Researcher: The site is a mostly helical surface where acidic and polar side chains sit among leucines, so a binder must satisfy charges and cover nonpolar patches side by side. The target is a CAP domain-containing protein from Bdellovibrionota: MKTTTLLLTTLLLVTACNKNPGEDSSSSDQTVVDETTAGSSSGSTGTTTGGTTGGSTTGTTTGGTTTPTQTWTEEFMDLINDHRQSLGLRALIHDPGMEKIAQTHSQNMANGTVAFGHTGFSSRCSQARAVLGGGNLCAENVAYGQKTPQAAFNAWMNSSGHRANIEQSRVTHTGFGYAKSASGTYYWTQIFLEL

The starting binder is a nanobody, numbered sequentially along its chain: QVQLQESGGGLVEAGGSLRLSCLGSGLFFNLRFTGWFRQAPGKEREFVASIITRYGFINYADSVKGRFTISRDNAKNTVYLQMSSLKPEDTAVYYCAGSDRNRERVWGQGTQVTVSS

Modeller: Every structure and outcome here is computed, with a model judging the interface, and none is measured. Initially, the binder's CDR loops meet the target helix carrying Asp78, Asp82, Gln85 and Ser86, while framework residues Phe37 and Phe47 cover target Leu87.

Researcher: The opening mutation is R103I, in CDR3. Arg103 forms salt bridges with target Asp78 and Asp82, lies against Asn81 and hydrogen-bonds to Gln85. What happens?

Modeller: The variant is far less likely to bind, by the model, and has no reliable placement. Isoleucine offers neither charge nor side-chain hydrogen bonds, so it probably leaves this acidic patch unsatisfied.

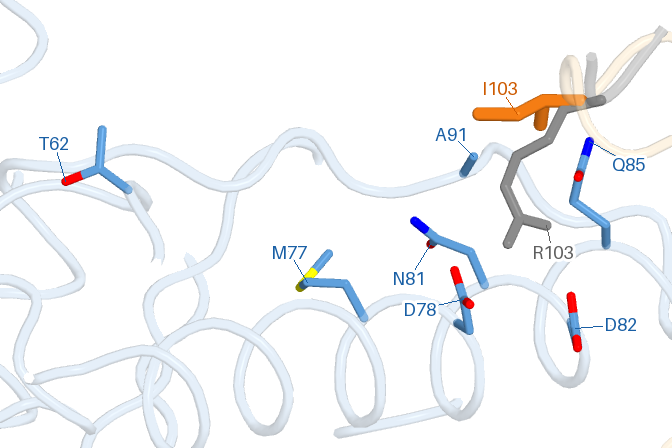
R103I near target Asp78, Asp82 and Gln85, with the old side chain gray, the new one orange and target residues blue. Each close-up shows one of several predicted models, with close polar atoms joined by dashes; only those that persist from model to model count as bonds in the text.

Researcher: What about Y55I in CDR2? Tyr55 touches target Leu79 and hydrogen-bonds to Gln150.

Modeller: It is superior by the score and becomes the parent sequence. Ile55 keeps the Leu79 contact and gives up Gln150. That hydrogen bond seems dispensable, and a smaller side chain may let the loop settle better.

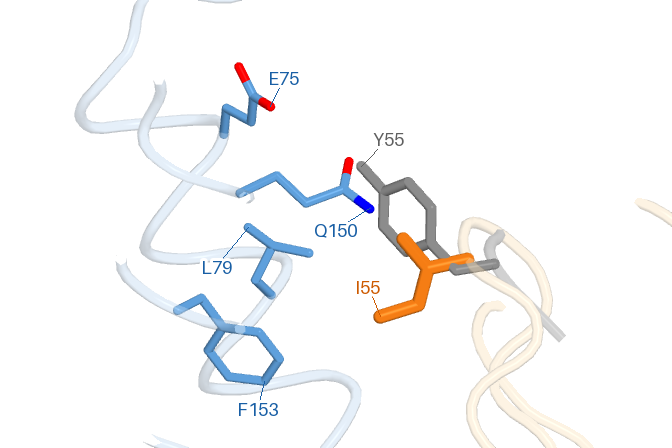
Y55I beside target Leu79, Gln150 and Phe153.

Researcher: Take I52L+R54L+S99T+R103I. Ile52 rests on target Asp82, Arg54 now pairs with Glu75 and hydrogen-bonds to Gln70, Ser99 hydrogen-bonds to Gln85, and Arg103 bridges the aspartates.

Modeller: By the model, this is much less likely to bind, and its position is uncertain. R103I was that damaging alone, so we learn little about the others.

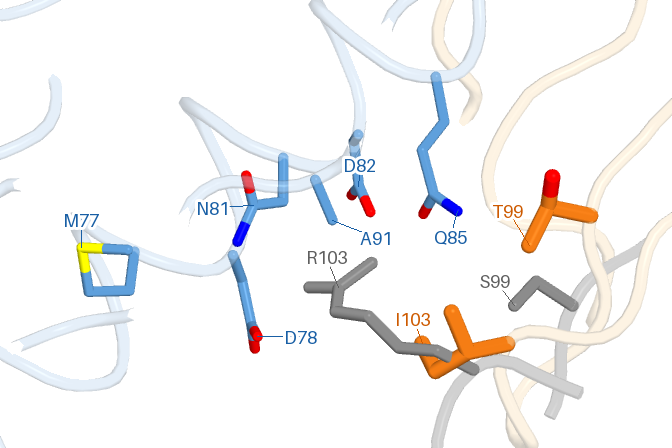
R103I and S99T near target Asp78, Asp82 and Gln85.

Researcher: And R105Y in CDR3? In the parent sequence, Arg105 only grazes target Gln85 and Gly88.

Modeller: The score is about level, so the parent sequence stays. Tyr105 lies against Gln85 and hydrogen-bonds to its backbone, and binder Ile52 gains contact with target His83. These additions bring no evident benefit.

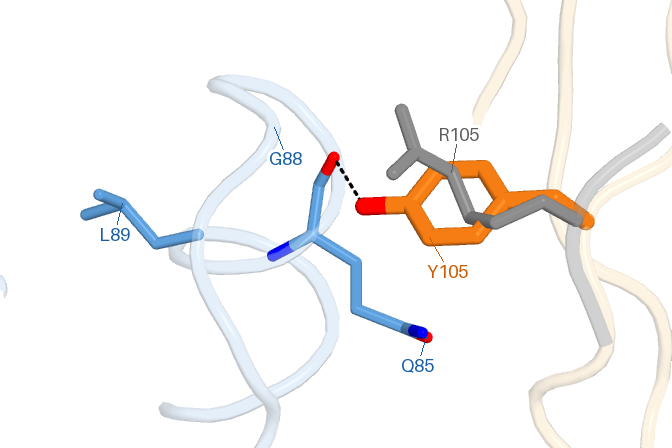
R105Y beside target Gln85, Gly88 and Leu89.

Researcher: How does I52H+R54H+R103K+R105Q fare? The old residues touch target Asp82, Gln70 and Glu75, the aspartates and Gln85, and, faintly, Gln85 and Gly88, respectively.

Modeller: It is far inferior by the score, with no dependable arrangement. Lysine keeps the charge at 103 but lacks arginine's flat guanidinium, which can donate hydrogen bonds in several directions. That may matter, though any of these mutations could contribute.

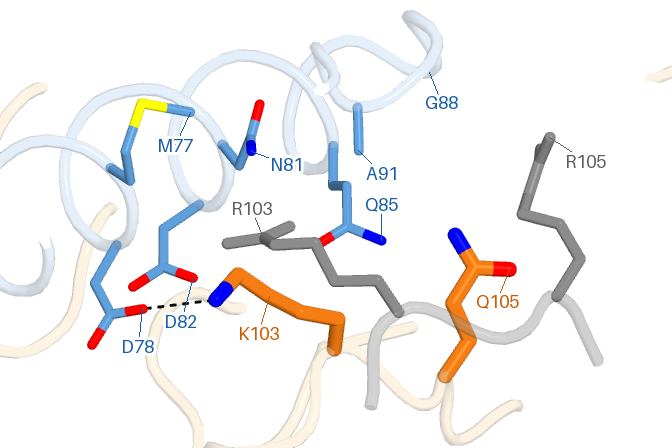
R103K and R105Q near target Asp78, Asp82, Gln85 and Gly88.

Researcher: Consider I52V+R105Y, replacing the isoleucine against target Asp82 and the arginine that skims Gln85 and Gly88.

Modeller: The pair is more likely to bind, by the model, and both carry forward. Val52 still touches Asp82, while Tyr105 lies along Gln85 and hydrogen-bonds to the backbones of Gln85 and Leu89. Since R105Y alone was neutral, I infer that the smaller valine helps, by itself or together with the tyrosine.

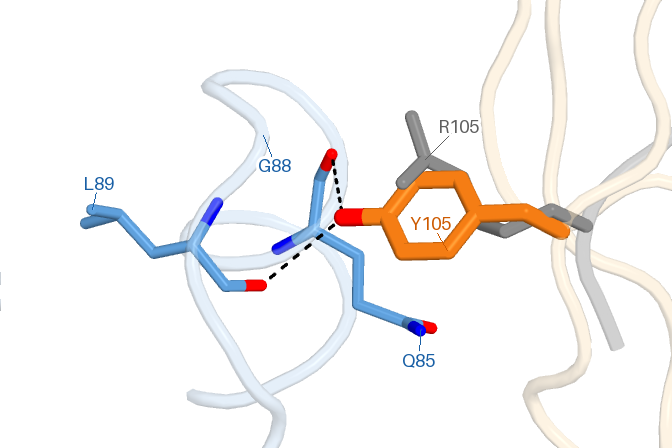
R105Y, from the paired mutations, beside target Gln85, Gly88 and Leu89.

Researcher: What does N102Y do? Asn102, in CDR3, has no lasting contact with the target.

Modeller: It is essentially tied with the parent sequence and is not kept. The tyrosine finds no stable partner either.

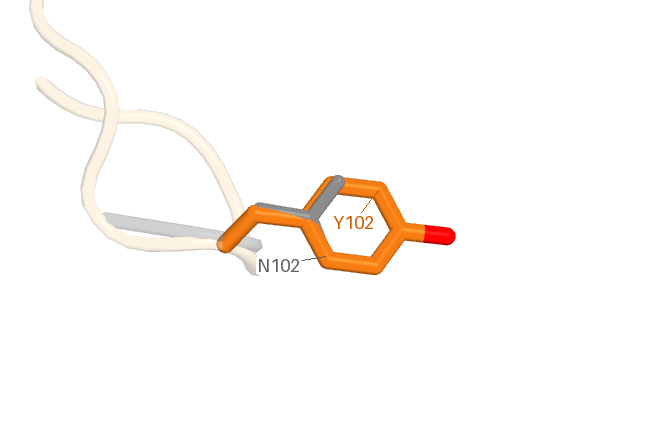
N102Y in superimposed designs, with no target residue close enough to draw.

Researcher: Then N30S+T34A in CDR1, where neither residue consistently reaches the target?

Modeller: By the model, binding is about as likely as before, and the parent sequence stands. Ser30 and Ala34 also stay clear of the interface.

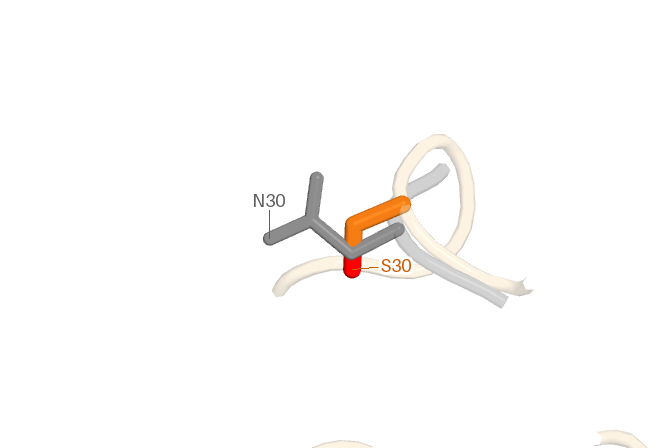
N30S, with no target residue near enough to show.

Researcher: F29S removes a CDR1 aromatic ring that has no persistent target contact. What follows?

Modeller: The score hardly moves, and Phe29 stays. Serine makes no regular contact either, which suggests the interface does not depend on this ring.

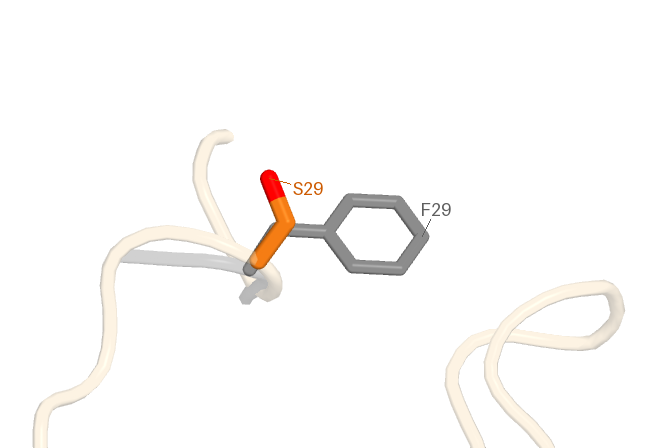
F29S, with no target residue within drawing range.

Researcher: This round is S50Y, in CDR2. Ser50 sits against target Ser86 and hydrogen-bonds to its side chain and backbone.

Modeller: The result is markedly inferior by the score. Tyr50 touches Ser86 and hydrogen-bonds to His83, but the binder shifts. Despite new contacts elsewhere, binder Phe37 loses target Leu87 and Gly88, and Val52 loses Asp82. The ring is probably too large for a spot where serine fits closely.

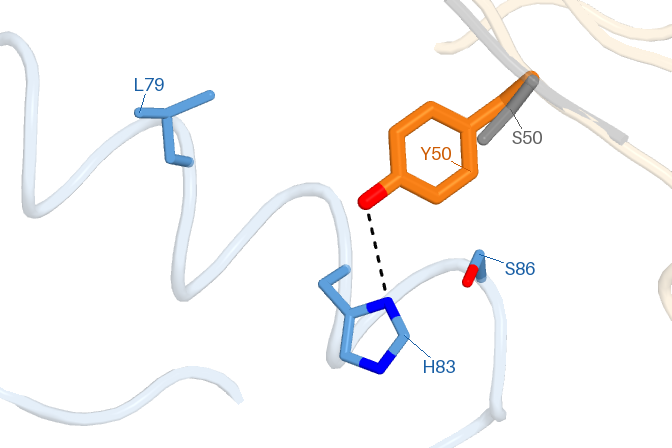
S50Y in superimposed designs, near target Leu79, His83 and Ser86.

Researcher: What of N30S+V52T+S99A+Y105Q? Asn30 is off the interface, Val52 touches target Asp82, Ser99 hydrogen-bonds to Gln85, and Tyr105 bonds to the backbones of Gln85 and Leu89.

Modeller: It is comparable by the score and is not adopted. Thr52 keeps the Asp82 contact, Ala99 just brushes Gln85, and Gln105 has no regular partner, while binder Asn59 gains a hydrogen bond to target His83. The bonds from 99 and 105 appear expendable, although gains could be masking losses.

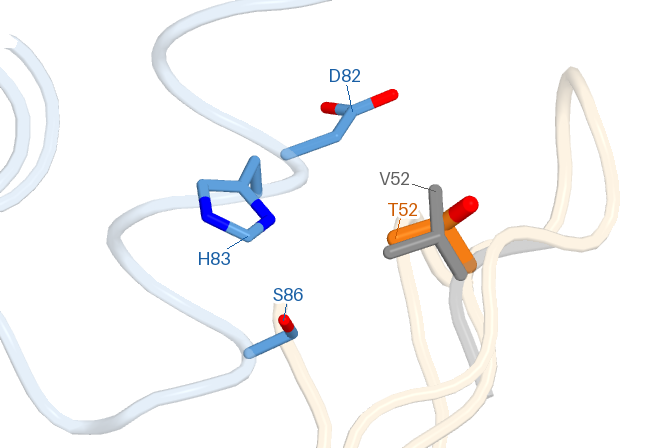
V52T near target Asp82, His83 and Ser86.

Researcher: Now N30S+T34A+I55N+S99T. Asn30 and Thr34 lack firm contacts, Ile55 touches target Leu79, and Ser99 hydrogen-bonds to Gln85.

Modeller: This combination is more likely to bind, by the model, and becomes the parent sequence. Asn55 lightly touches Leu79, Gln150 and Phe153, and Thr99 rests against Gln85. Binder Arg54 leaves Glu75 to pair with Asp78 and lie along Leu79, while Tyr105 loses its bond to Leu89. The CDR1 pair was neutral earlier, so the gain plausibly comes from 55, 99 or both, but the contacts do not settle it.

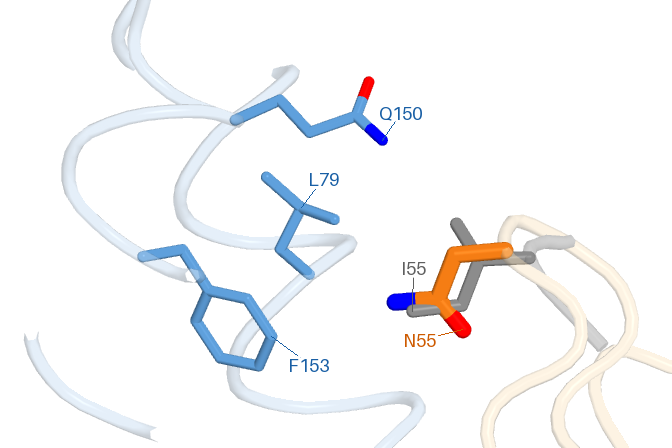
I55N beside target Leu79, Gln150 and Phe153.

Researcher: How about N59K? Asn59, in CDR2, lies against target Leu87.

Modeller: By the score it is inferior. Lys59 retains Leu87 and forms a salt bridge with Glu167, but it also comes close to target Arg163. Repulsion between those positive charges may outweigh the new pairing.

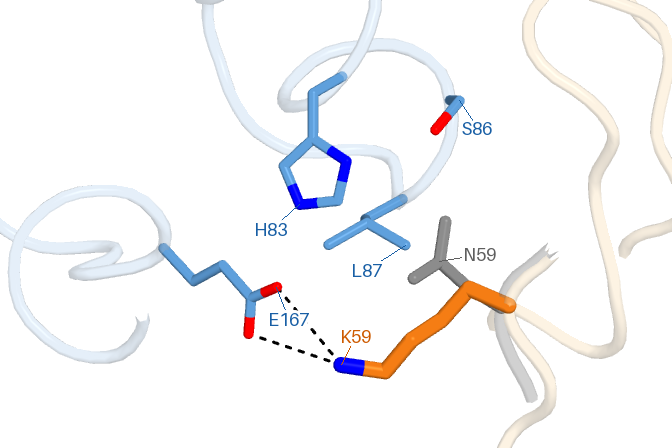
N59K near target His83, Ser86, Leu87 and Glu167.

Researcher: And R54I? Arg54 hydrogen-bonds to target Gln70, lies along Asp78 and Leu79, and forms salt bridges with Asp78 and Asp82.

Modeller: It comes out about equally likely to bind, by the model, and Arg54 stays. Ile54 keeps only the close contact with Asp78 and Leu79. The charge seems optional here, perhaps because binder Arg32 and Arg103 already serve those aspartates.

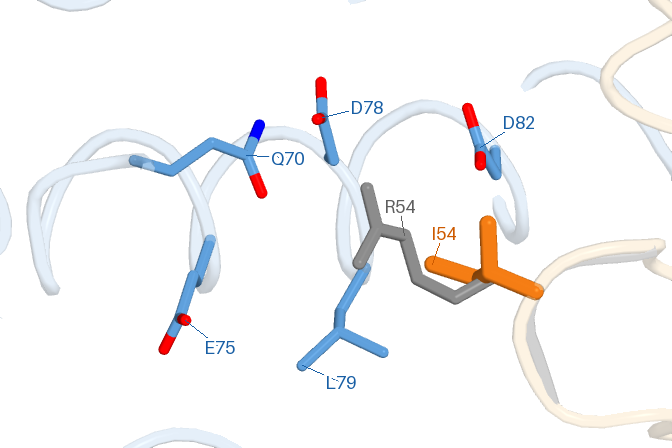
R54I among target Gln70, Asp78, Leu79 and Asp82.

Researcher: Consider N59L+T99R. Asn59 touches target Leu87, and Thr99 touches Gln85.

Modeller: Together they are far inferior by the score, and the model cannot place the binder with confidence. Arginine may crowd a position where only small residues have been tolerated, or leucine may suit 59 poorly. This round cannot separate them.

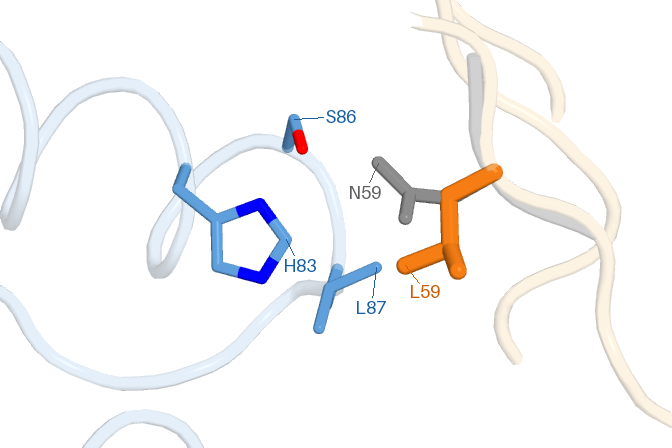
N59L in superimposed designs, near target His83, Ser86 and Leu87.

Researcher: What about F33M+V52L+R103Q+Y105V? Phe33 covers target Gln85 and Ser86, Val52 touches Asp82, Arg103 bridges Asp78 and Asp82, and Tyr105 bonds to the Gln85 backbone.

Modeller: Binding is far less likely, by the model, and no trustworthy complex emerges. Losing the charge at 103 is a reasonable suspect given R103I, but the other mutations may share the cost.

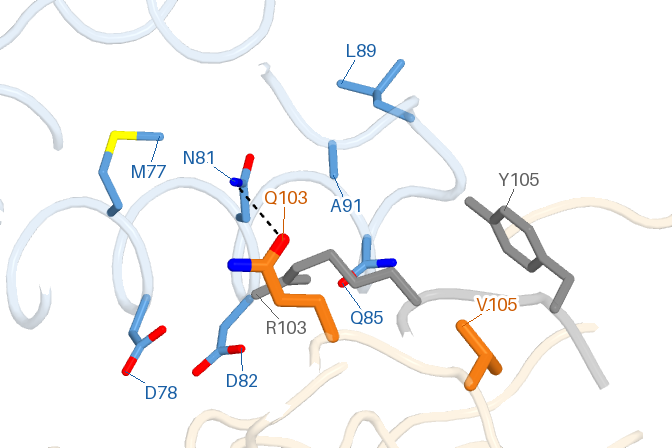
R103Q and Y105V near target Asp78, Asp82, Gln85 and Leu89.

Researcher: And R54K, which keeps the charge of the arginine contacting target Gln70, Asp78, Leu79 and Asp82?

Modeller: It is roughly even by the score, so the parent sequence holds. Lys54 makes only glancing contact with Gln70 and Asp82. As with isoleucine, this suggests the salt bridges from 54 add little.

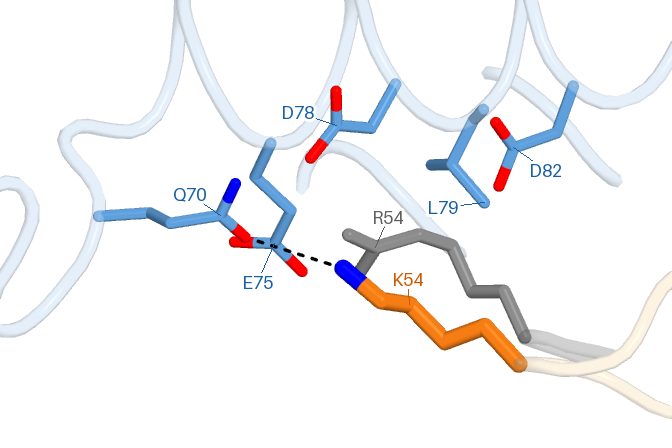
R54K among target Gln70, Asp78, Leu79 and Asp82.

Researcher: Which design comes out best overall?

Modeller: The one carrying N30S+T34A+I52V+Y55N+S99T+R105Y relative to the start. By the model it is far more likely to bind than the starting nanobody, and its predicted interface is confident. Its sequence is: QVQLQESGGGLVEAGGSLRLSCLGSGLFFSLRFAGWFRQAPGKEREFVASIVTRNGFINYADSVKGRFTISRDNAKNTVYLQMSSLKPEDTAVYYCAGTDRNREYVWGQGTQVTVSS

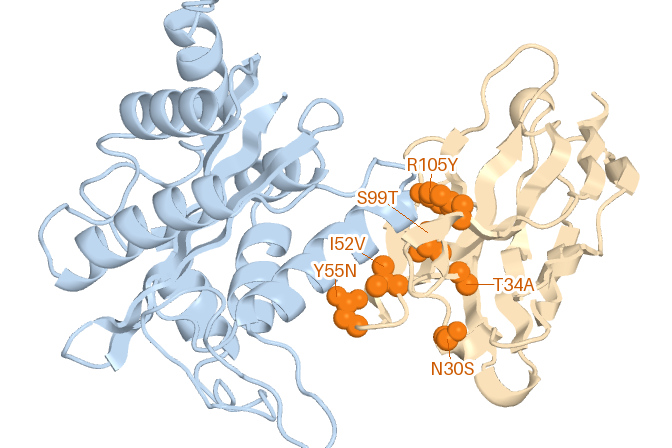
The final complex, with the target pale blue, the binder pale orange and side chains that differ from the start as orange spheres.

Researcher: So what does this target want from a binder?

Modeller: The predictions favor arginine at binder position 103, pairing with target Asp78 and Asp82 and hydrogen-bonding to Gln85. Every variant replacing it fares far worse, though only isoleucine is tested alone. They also favor a small serine at 50, bonded to target Ser86.

Around these, binder Arg32 meets the same aspartates, Phe33, Phe37 and Phe47 cover the target from Gln85 to Gly88, and Phe57 lies against His83 and Met157. None is mutated alone, so their importance is inferred from contacts.

The favored designs have compact side chains at 52 and 99, something smaller than tyrosine at 55, and asparagine at 59. Positions 54 and 105 tolerate varied chemistry, and 29, 30, 34 and 102 seem to matter little. The predictions argue against removing Arg103, adding bulk at 50, or putting a positive charge at 59 near target Arg163.